# Side-chain replacements in a minibinder against gamma-glutamylcyclotransferase

A lone histidine sat in a loop of the binding site on gamma-glutamylcyclotransferase, with a ring able both to pack against other side chains and to form hydrogen bonds. The site also included a largely nonpolar loop and a stretch rich in acidic residues. The starting binder was a 94-residue miniprotein.

Target sequence: MAAHLFVYGSLRDPAVQRGLFGRAVEGTPDALPGYRLGEVTITDAAAIAASGTAGHRILRRSDEPQARVEGLVLHLTDAELATADDYEVDDYARIAVTLESGNEAFVYAAAGETH

Starting binder sequence: MSRSRRFLSRREYREEVKEVLRDAAYFARRPFRVTLRELEDLYERVEGIREEAIKGLLLDFIRFLRAMAEEGKAYSRPQNYYLKRRIEEALAEL

A model of the two together, with the target as the first chain:
Amino acid sequence: MAAHLFVYGSLRDPAVQRGLFGRAVEGTPDALPGYRLGEVTITDAAAIAASGTAGHRILRRSDEPQARVEGLVLHLTDAELATADDYEVDDYARIAVTLESGNEAFVYAAAGETH
Amino acid sequence: MSRSRRFLSRREYREEVKEVLRDAAYFARRPFRVTLRELEDLYERVEGIREEAIKGLLLDFIRFLRAMAEEGKAYSRPQNYYLKRRIEEALAEL
Repeated sequence: MAAHLFVYGSLRDPAVQRGLFGRAVEGTPDALPGYRLGEVTITDAAAIAASGTAGHRILRRSDEPQARVEGLVLHLTDAELATADDYEVDDYARIAVTLESGNEAFVYAAAGETH
Repeated sequence: MSRSRRFLSRREYREEVKEVLRDAAYFARRPFRVTLRELEDLYERVEGIREEAIKGLLLDFIRFLRAMAEEGKAYSRPQNYYLKRRIEEALAEL
């Protein structure tokens, strides 16, 4: 069964896709309303990381009316989705969303953003 | 390892190496939550590892995480994943 994964970061890169899936995956442009890209901060290094911001963006809910994140929808097998789960770190949770197009997809968002 | 208060048997040593690899793999799943104290503790355990390939890999991983925490270098998810996979492979071979 094919799975739809909305990607907005490094999983858009064909080189990453080839390394993970053994193939480049053609994506369909789409957008996710109600979210913004935020930063992930290394919590315990916060005193040291006053100089070091987390260098990675993570999807967070936003109340701003025009908030949206652009990305690609990848059509993956179940095995490929499991590999994507392994690639993502525990700070992300995979959730189901409805995209701007009306399409249903999974997305990785900040773990505290799920219910 | 260099911080041990007694000598380890061959079997106890091998189990400690596996435990270090498991702890490193766990850190790789939560790289943003690893503390500097945890990295220092891991470093001390790694120093006692005799297998140079495993030791070198784990030192590379510690250096990767320190660069984020201490120097503010941008996190590379592909690099984190690469290191995690190599750690998991080393563990599986023991």

All structures and binding outcomes described here were computed, and none was measured. Replacements were made only in the binder, each time on the best sequence so far, called the working design.

## 1. P31→D, R77→E and K84→Q

This form of the binder was predicted to grip the target less tightly than the starting design, which was retained. P31 had touched target V89, while R77 and K84 had formed salt bridges with target E88 and D86, respectively. No reliable pose emerged, possibly because the added negative charge faced an acidic surface.

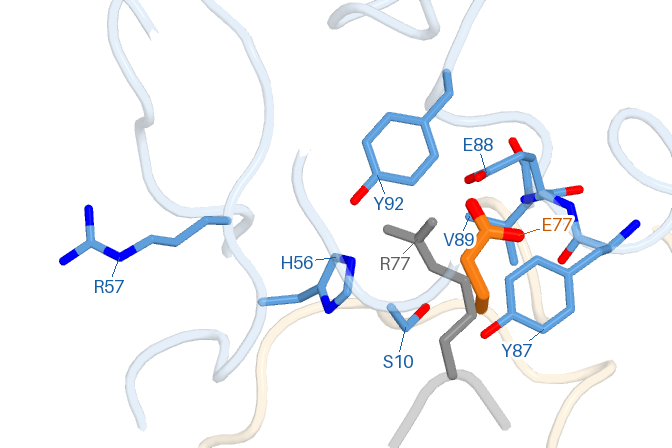
R77→E overlaid on the earlier pose, with the old side chain gray, the new one orange, and target residues including H56, E88 and Y92 blue. The close-ups each come from a single predicted structure, whose polar contacts are dashed; only those that persist from model to model count as bonds in the text.

## 2. A74→P, R77→M and R85→K

Computationally, the binder carrying these replacements bound far more favorably and became the working design. M77 gave up arginine's salt bridge and hydrogen bonds but lay against target Y87, E88 and V89, suggesting that a flexible nonpolar chain suited this spot. K85 formed a salt bridge with target D86, which R85 had only grazed; position 74 made no lasting contact before or after. The pose shifted, adding backbone hydrogen bonds from binder V34 and L36 to target I48 and A46. No single replacement could be credited.

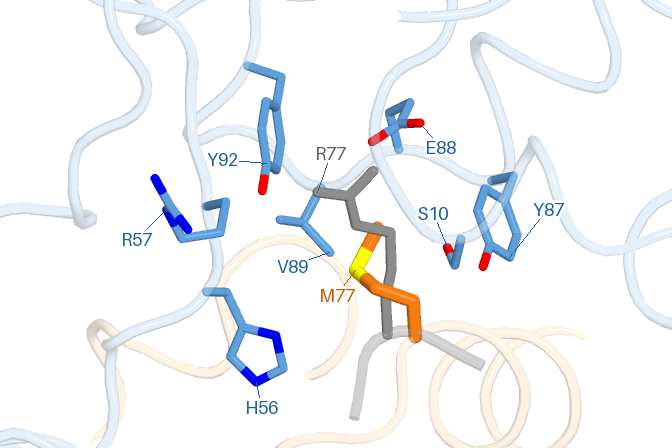
R77→M beside target H56, Y87, E88, V89 and Y92.

## 3. A69→I and Y81→W

With this pair in place, the binder plausibly bound worse, according to the prediction, and was set aside. W81 kept tyrosine's contacts with target L20, D86 and Y87, including the hydrogen bond to D86. Position 69 lost its contact with target I48, and the newly gained backbone bonds disappeared. The contacts did not reveal which replacement was responsible.

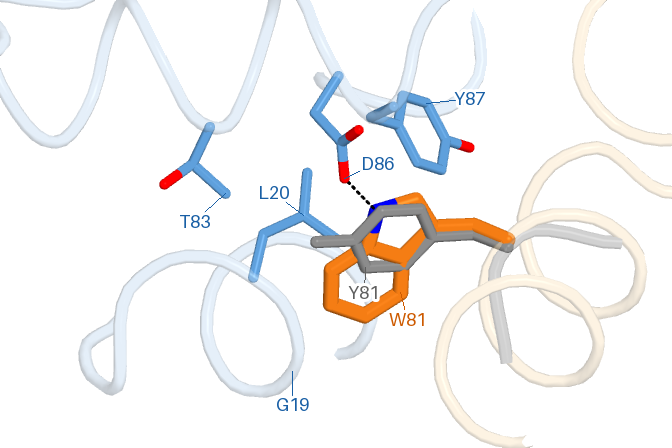
Y81→W beside target L20, D86 and Y87.

## 4. P78→E and Y81→L

For this variant, predicted binding deteriorated sharply, and the binder's placement became uncertain. P78 had brushed target V16 and Y87. Leucine lacked the ring and hydroxyl of Y81, while glutamate may have brought unwelcome charge near the target's acidic stretch.

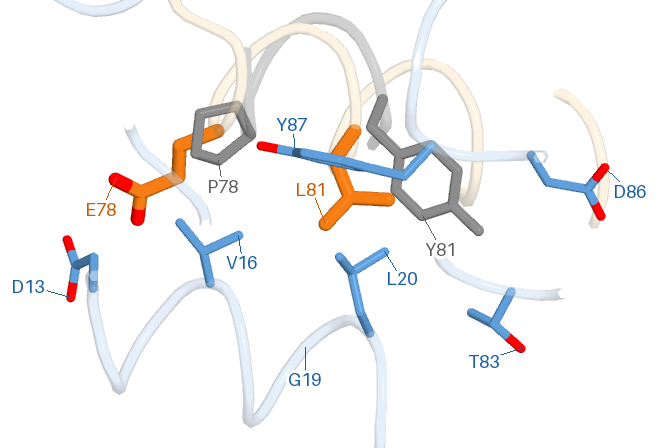
Y81→L and P78→E near target V16, L20, D86 and Y87.

## 5. Y75→Q and M77→Y

With these replacements, modelled binding was far weaker than for the working design, and no dependable pose was found. Glutamine removed the ring that had rested on target H56, and a rigid tyrosine may have fitted poorly where methionine had met target Y87, E88 and V89.

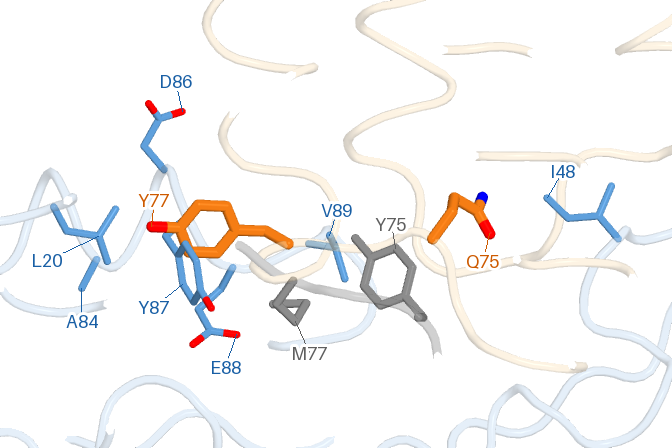
M77→Y and Y75→Q overlaid on the earlier pose, with target Y87, E88 and V89.

## 6. R29→Q and Y81→F

This variant's predicted binding greatly underperformed the working design. Q29 kept the backbone hydrogen bond to target D90 but lost the salt bridge. F81 still touched target L20 and Y87 but, lacking a hydroxyl, no longer bonded to D86. The pose also shifted, shedding contacts with target V40 and I48. Either polar loss could have contributed.

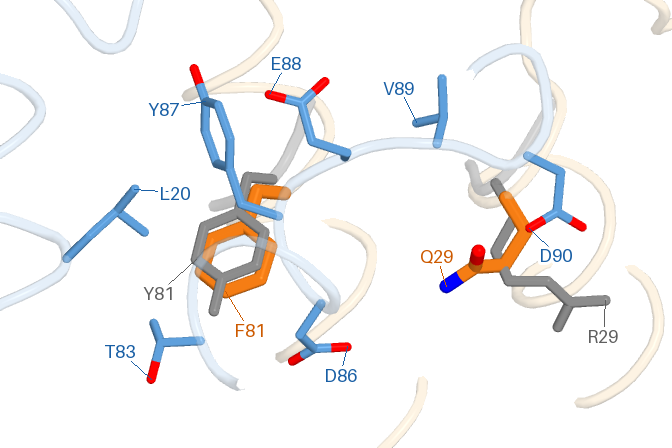
Y81→F and R29→Q with target L20, D86, Y87 and D90.

## 7. R29→W, P31→Q and Y81→F

This form was predicted to grip the target far less tightly. It adopted a different pose, in which positions 29 and 31 no longer held target D90 and V89, and F81 reached only target L20. The hold on the acidic stretch apparently loosened at several points together.

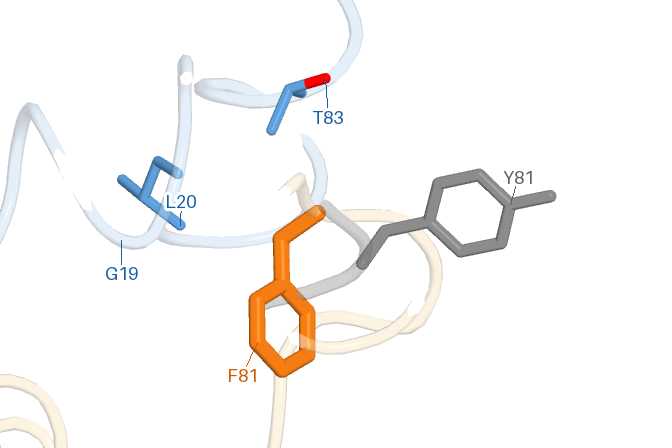
Y81→F near target G19, L20 and T83, with the old binder overlaid on the new pose.

## 8. P31→A and K73→R

Computationally, this binder compared very unfavorably with the working design and could not be placed reliably. K73 had made no persistent contact, so the likelier cause was loss of P31, whose ring had touched target V89 and may have stiffened the binder's loop.

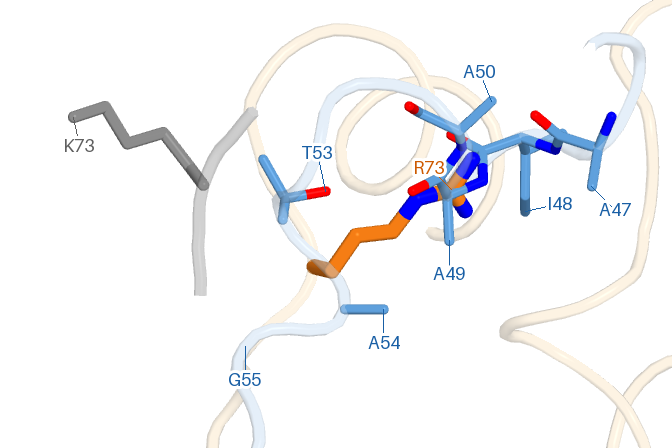
K73→R overlaid on the earlier pose, near target I48, A54 and G55.

## 9. M68→L and Y81→L

With both leucines in place, the prediction indicated far worse binding and left the pose unresolved. M68 had leaned on target I48, and Y81 on target L20, D86 and Y87. The shorter, branched leucine perhaps reproduced neither fit.

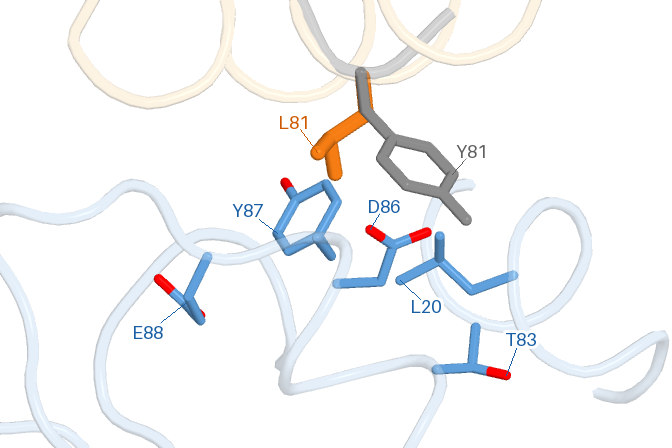
Y81→L overlaid on the earlier pose, beside target L20, D86 and Y87.

## 10. F32→K and Y81→H

For this variant, binding was expected to deteriorate greatly, and no clear pose emerged. Lysine placed a charge where F32 had nestled among target V40, A49, A54 and H56, a mostly nonpolar patch. Histidine may also have been too small to cover the surface that Y81 had occupied.

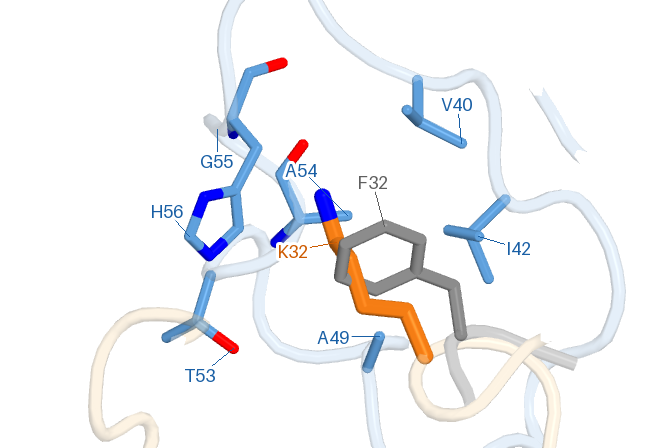
F32→K overlaid on the earlier pose, among target V40, A49, A54 and H56.

## 11. F32→L, V34→F and G72→L

With these three replacements, computed binding was far weaker and the pose doubtful. Leucine removed F32's aromatic face, and added bulk at position 34 may have disturbed its backbone bond to target I48. G72 had no stable contact, although replacing glycine could have strained its loop.

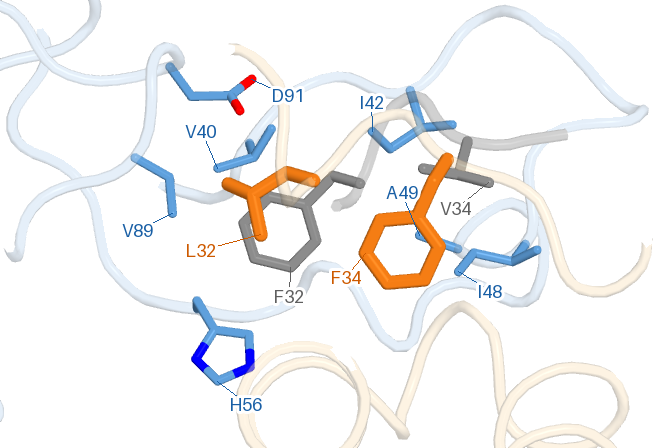
F32→L and V34→F overlaid on the earlier pose, with target V40, I48 and H56.

## 12. V34→I, L65→F and A69→E

This variant's modelled binding fell far short of the working design, without a trustworthy pose. All three original residues had met target I48, V34 through its backbone and the others by packing. Extra bulk and charge probably suited that nonpolar neighborhood poorly.

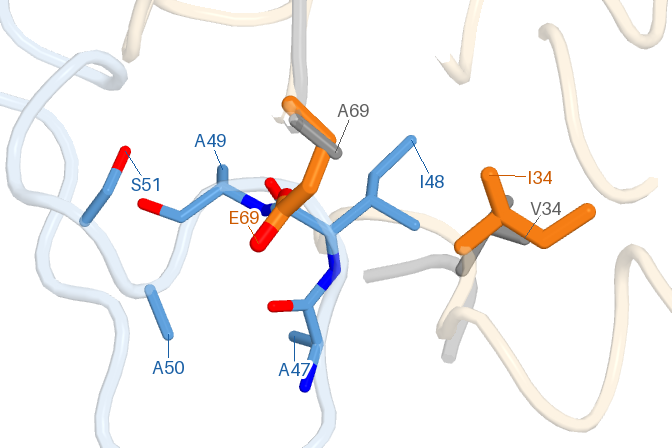
A69→E and V34→I overlaid on the earlier pose, near target A47, I48 and A49.

## 13. Y75→F and M77→Q

This form was predicted to grip far less tightly, and its position was indeterminate. Phenylalanine preserved the ring that had met target H56, whereas glutamine put a polar amide where methionine had touched target Y87 and V89. The latter seemed the more disruptive change.

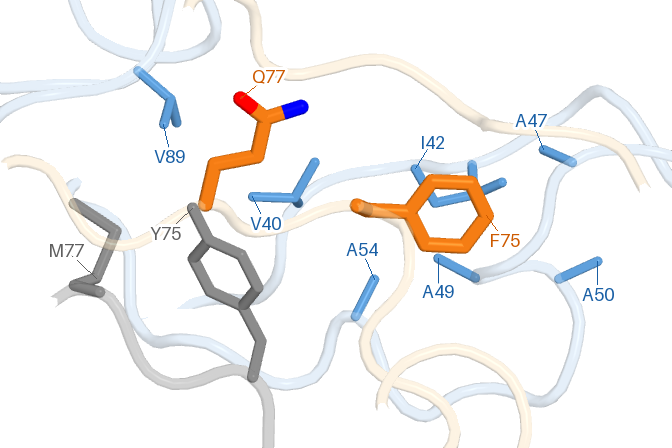
M77→Q and Y75→F overlaid on the earlier pose, with target V40, A54 and V89.

## 14. A69→I and Y75→F

Computationally, the binder carrying this pair bound more favorably than design 2 and replaced it as the working design. F75 lay against target A54 and H56, with its backbone hydrogen bond now to A54 instead of H56. Position 69 moved from target I48 to A47. In the shifted pose, binder F32 gained backbone bonds to target T43 and contact with V89, while the bonds to target I48 and A46 were lost.

Both replacements had appeared in poorer designs, suggesting either that their earlier partners, Y81→W and M77→Q, had been the liabilities or that these two worked only together.

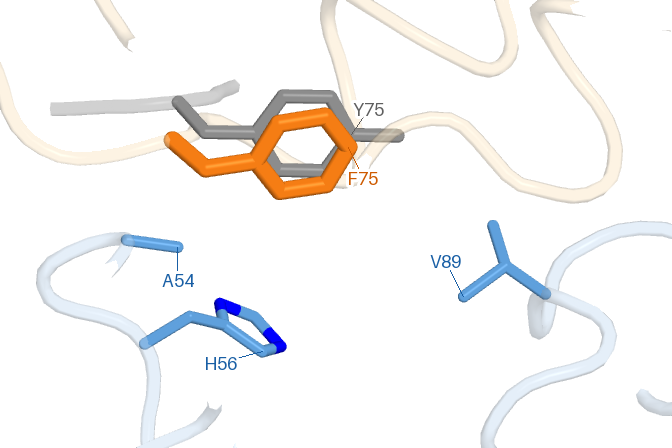
Y75→F beside target A54, H56 and V89.

## 15. R29→K, F32→L and P74→Y

With these in place, the binder was modelled as binding far worse, with no settled pose. R29 had bonded to the backbone of target D90, P74 had touched target G55, and F32 had spanned target V40, A54, H56, V89 and D91. Losing that central ring was a plausible, though unisolated, cause.

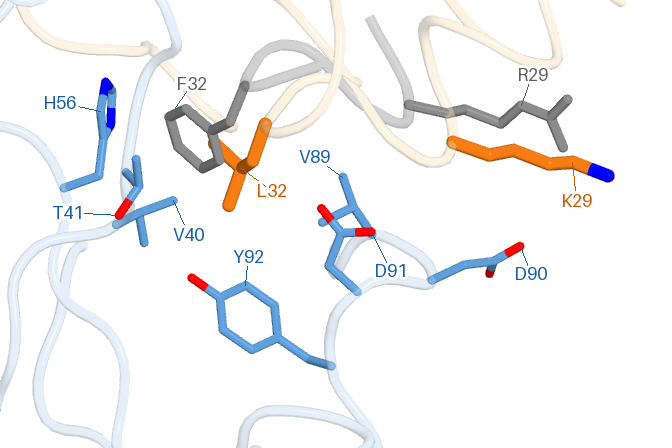
F32→L and R29→K with target V40, H56, V89 and D90.

## 16. I69→V, F75→W and N80→A

For this variant, predicted binding deteriorated steeply and the pose was uncertain. Tryptophan may have been too large for F75's place against target A54 and H56. The other replacements trimmed side chains that had touched target A47 and, faintly, V89.

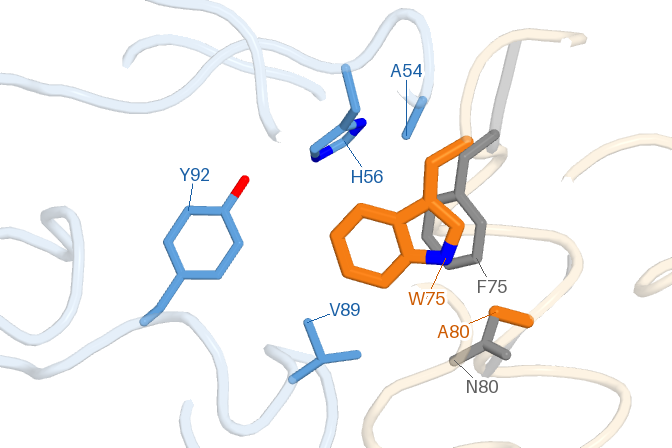
F75→W and N80→A overlaid on the earlier pose, with target A54, H56, V89 and Y92.

## 17. R30→A and F32→K

With this pair, computed binding was far weaker than for the working design, and no convincing pose appeared. R30 had only skimmed target D90 and D91, so exchanging the well-packed F32 for a charged chain seemed the likelier cause.

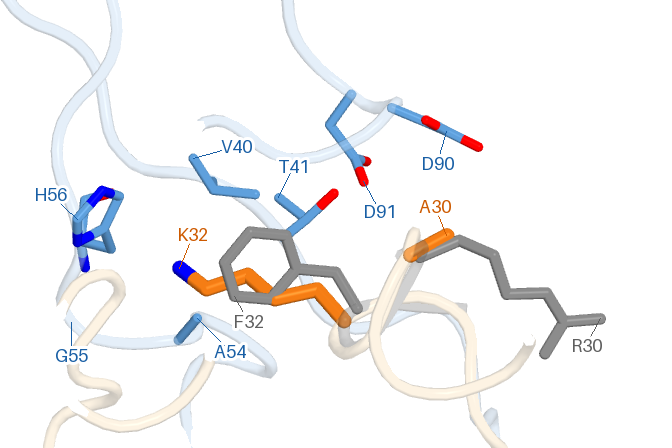
F32→K and R30→A overlaid on the earlier pose, with target V40, H56, D90 and D91.

## What the predictions favored

Design 14 was the best overall, with predicted binding far better than at the start. It carried A69→I, A74→P, Y75→F, R77→M and R85→K.

Final binder sequence: MSRSRRFLSRREYREEVKEVLRDAAYFARRPFRVTLRELEDLYERVEGIREEAIKGLLLDFIRFLRAMIEEGKPFSMPQNYYLKKRIEEALAEL

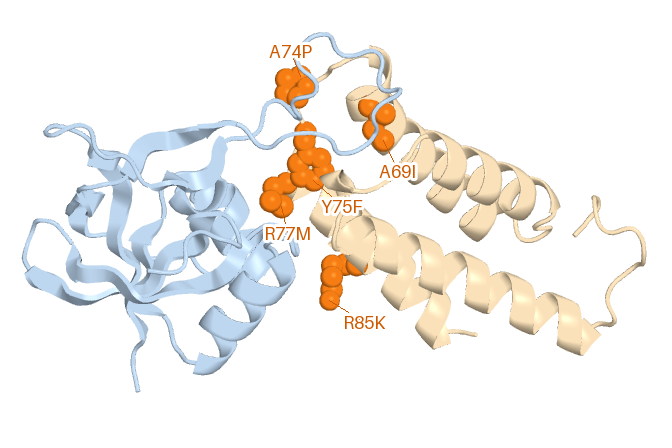
The final complex, with the target pale blue, the binder pale orange and side chains differing from the start as orange spheres.

Because replacements always came in groups, preferences at single positions remained inferences. The predictions favored nonpolar packing around target H56: phenylalanine at binder position 32, phenylalanine or tyrosine at 75, and a flexible methionine at 77. They also favored tyrosine at 81, against target L20, D86 and Y87, and proline at 31, against target V89. Along the acidic stretch, the best design used binder K84 and K85 to pair with target D86, R33 to pair with target D91, and the backbone of R29 to hold target D90. Binder M68 and I69 met the nonpolar loop at target I42 and A47.

The predictions disfavored designs that added acidic residues at the interface, removed P31, exchanged F32 for leucine or lysine, placed glutamine or tryptophan at 75, put glutamine or tyrosine at 77, or replaced Y81, even with another aromatic residue.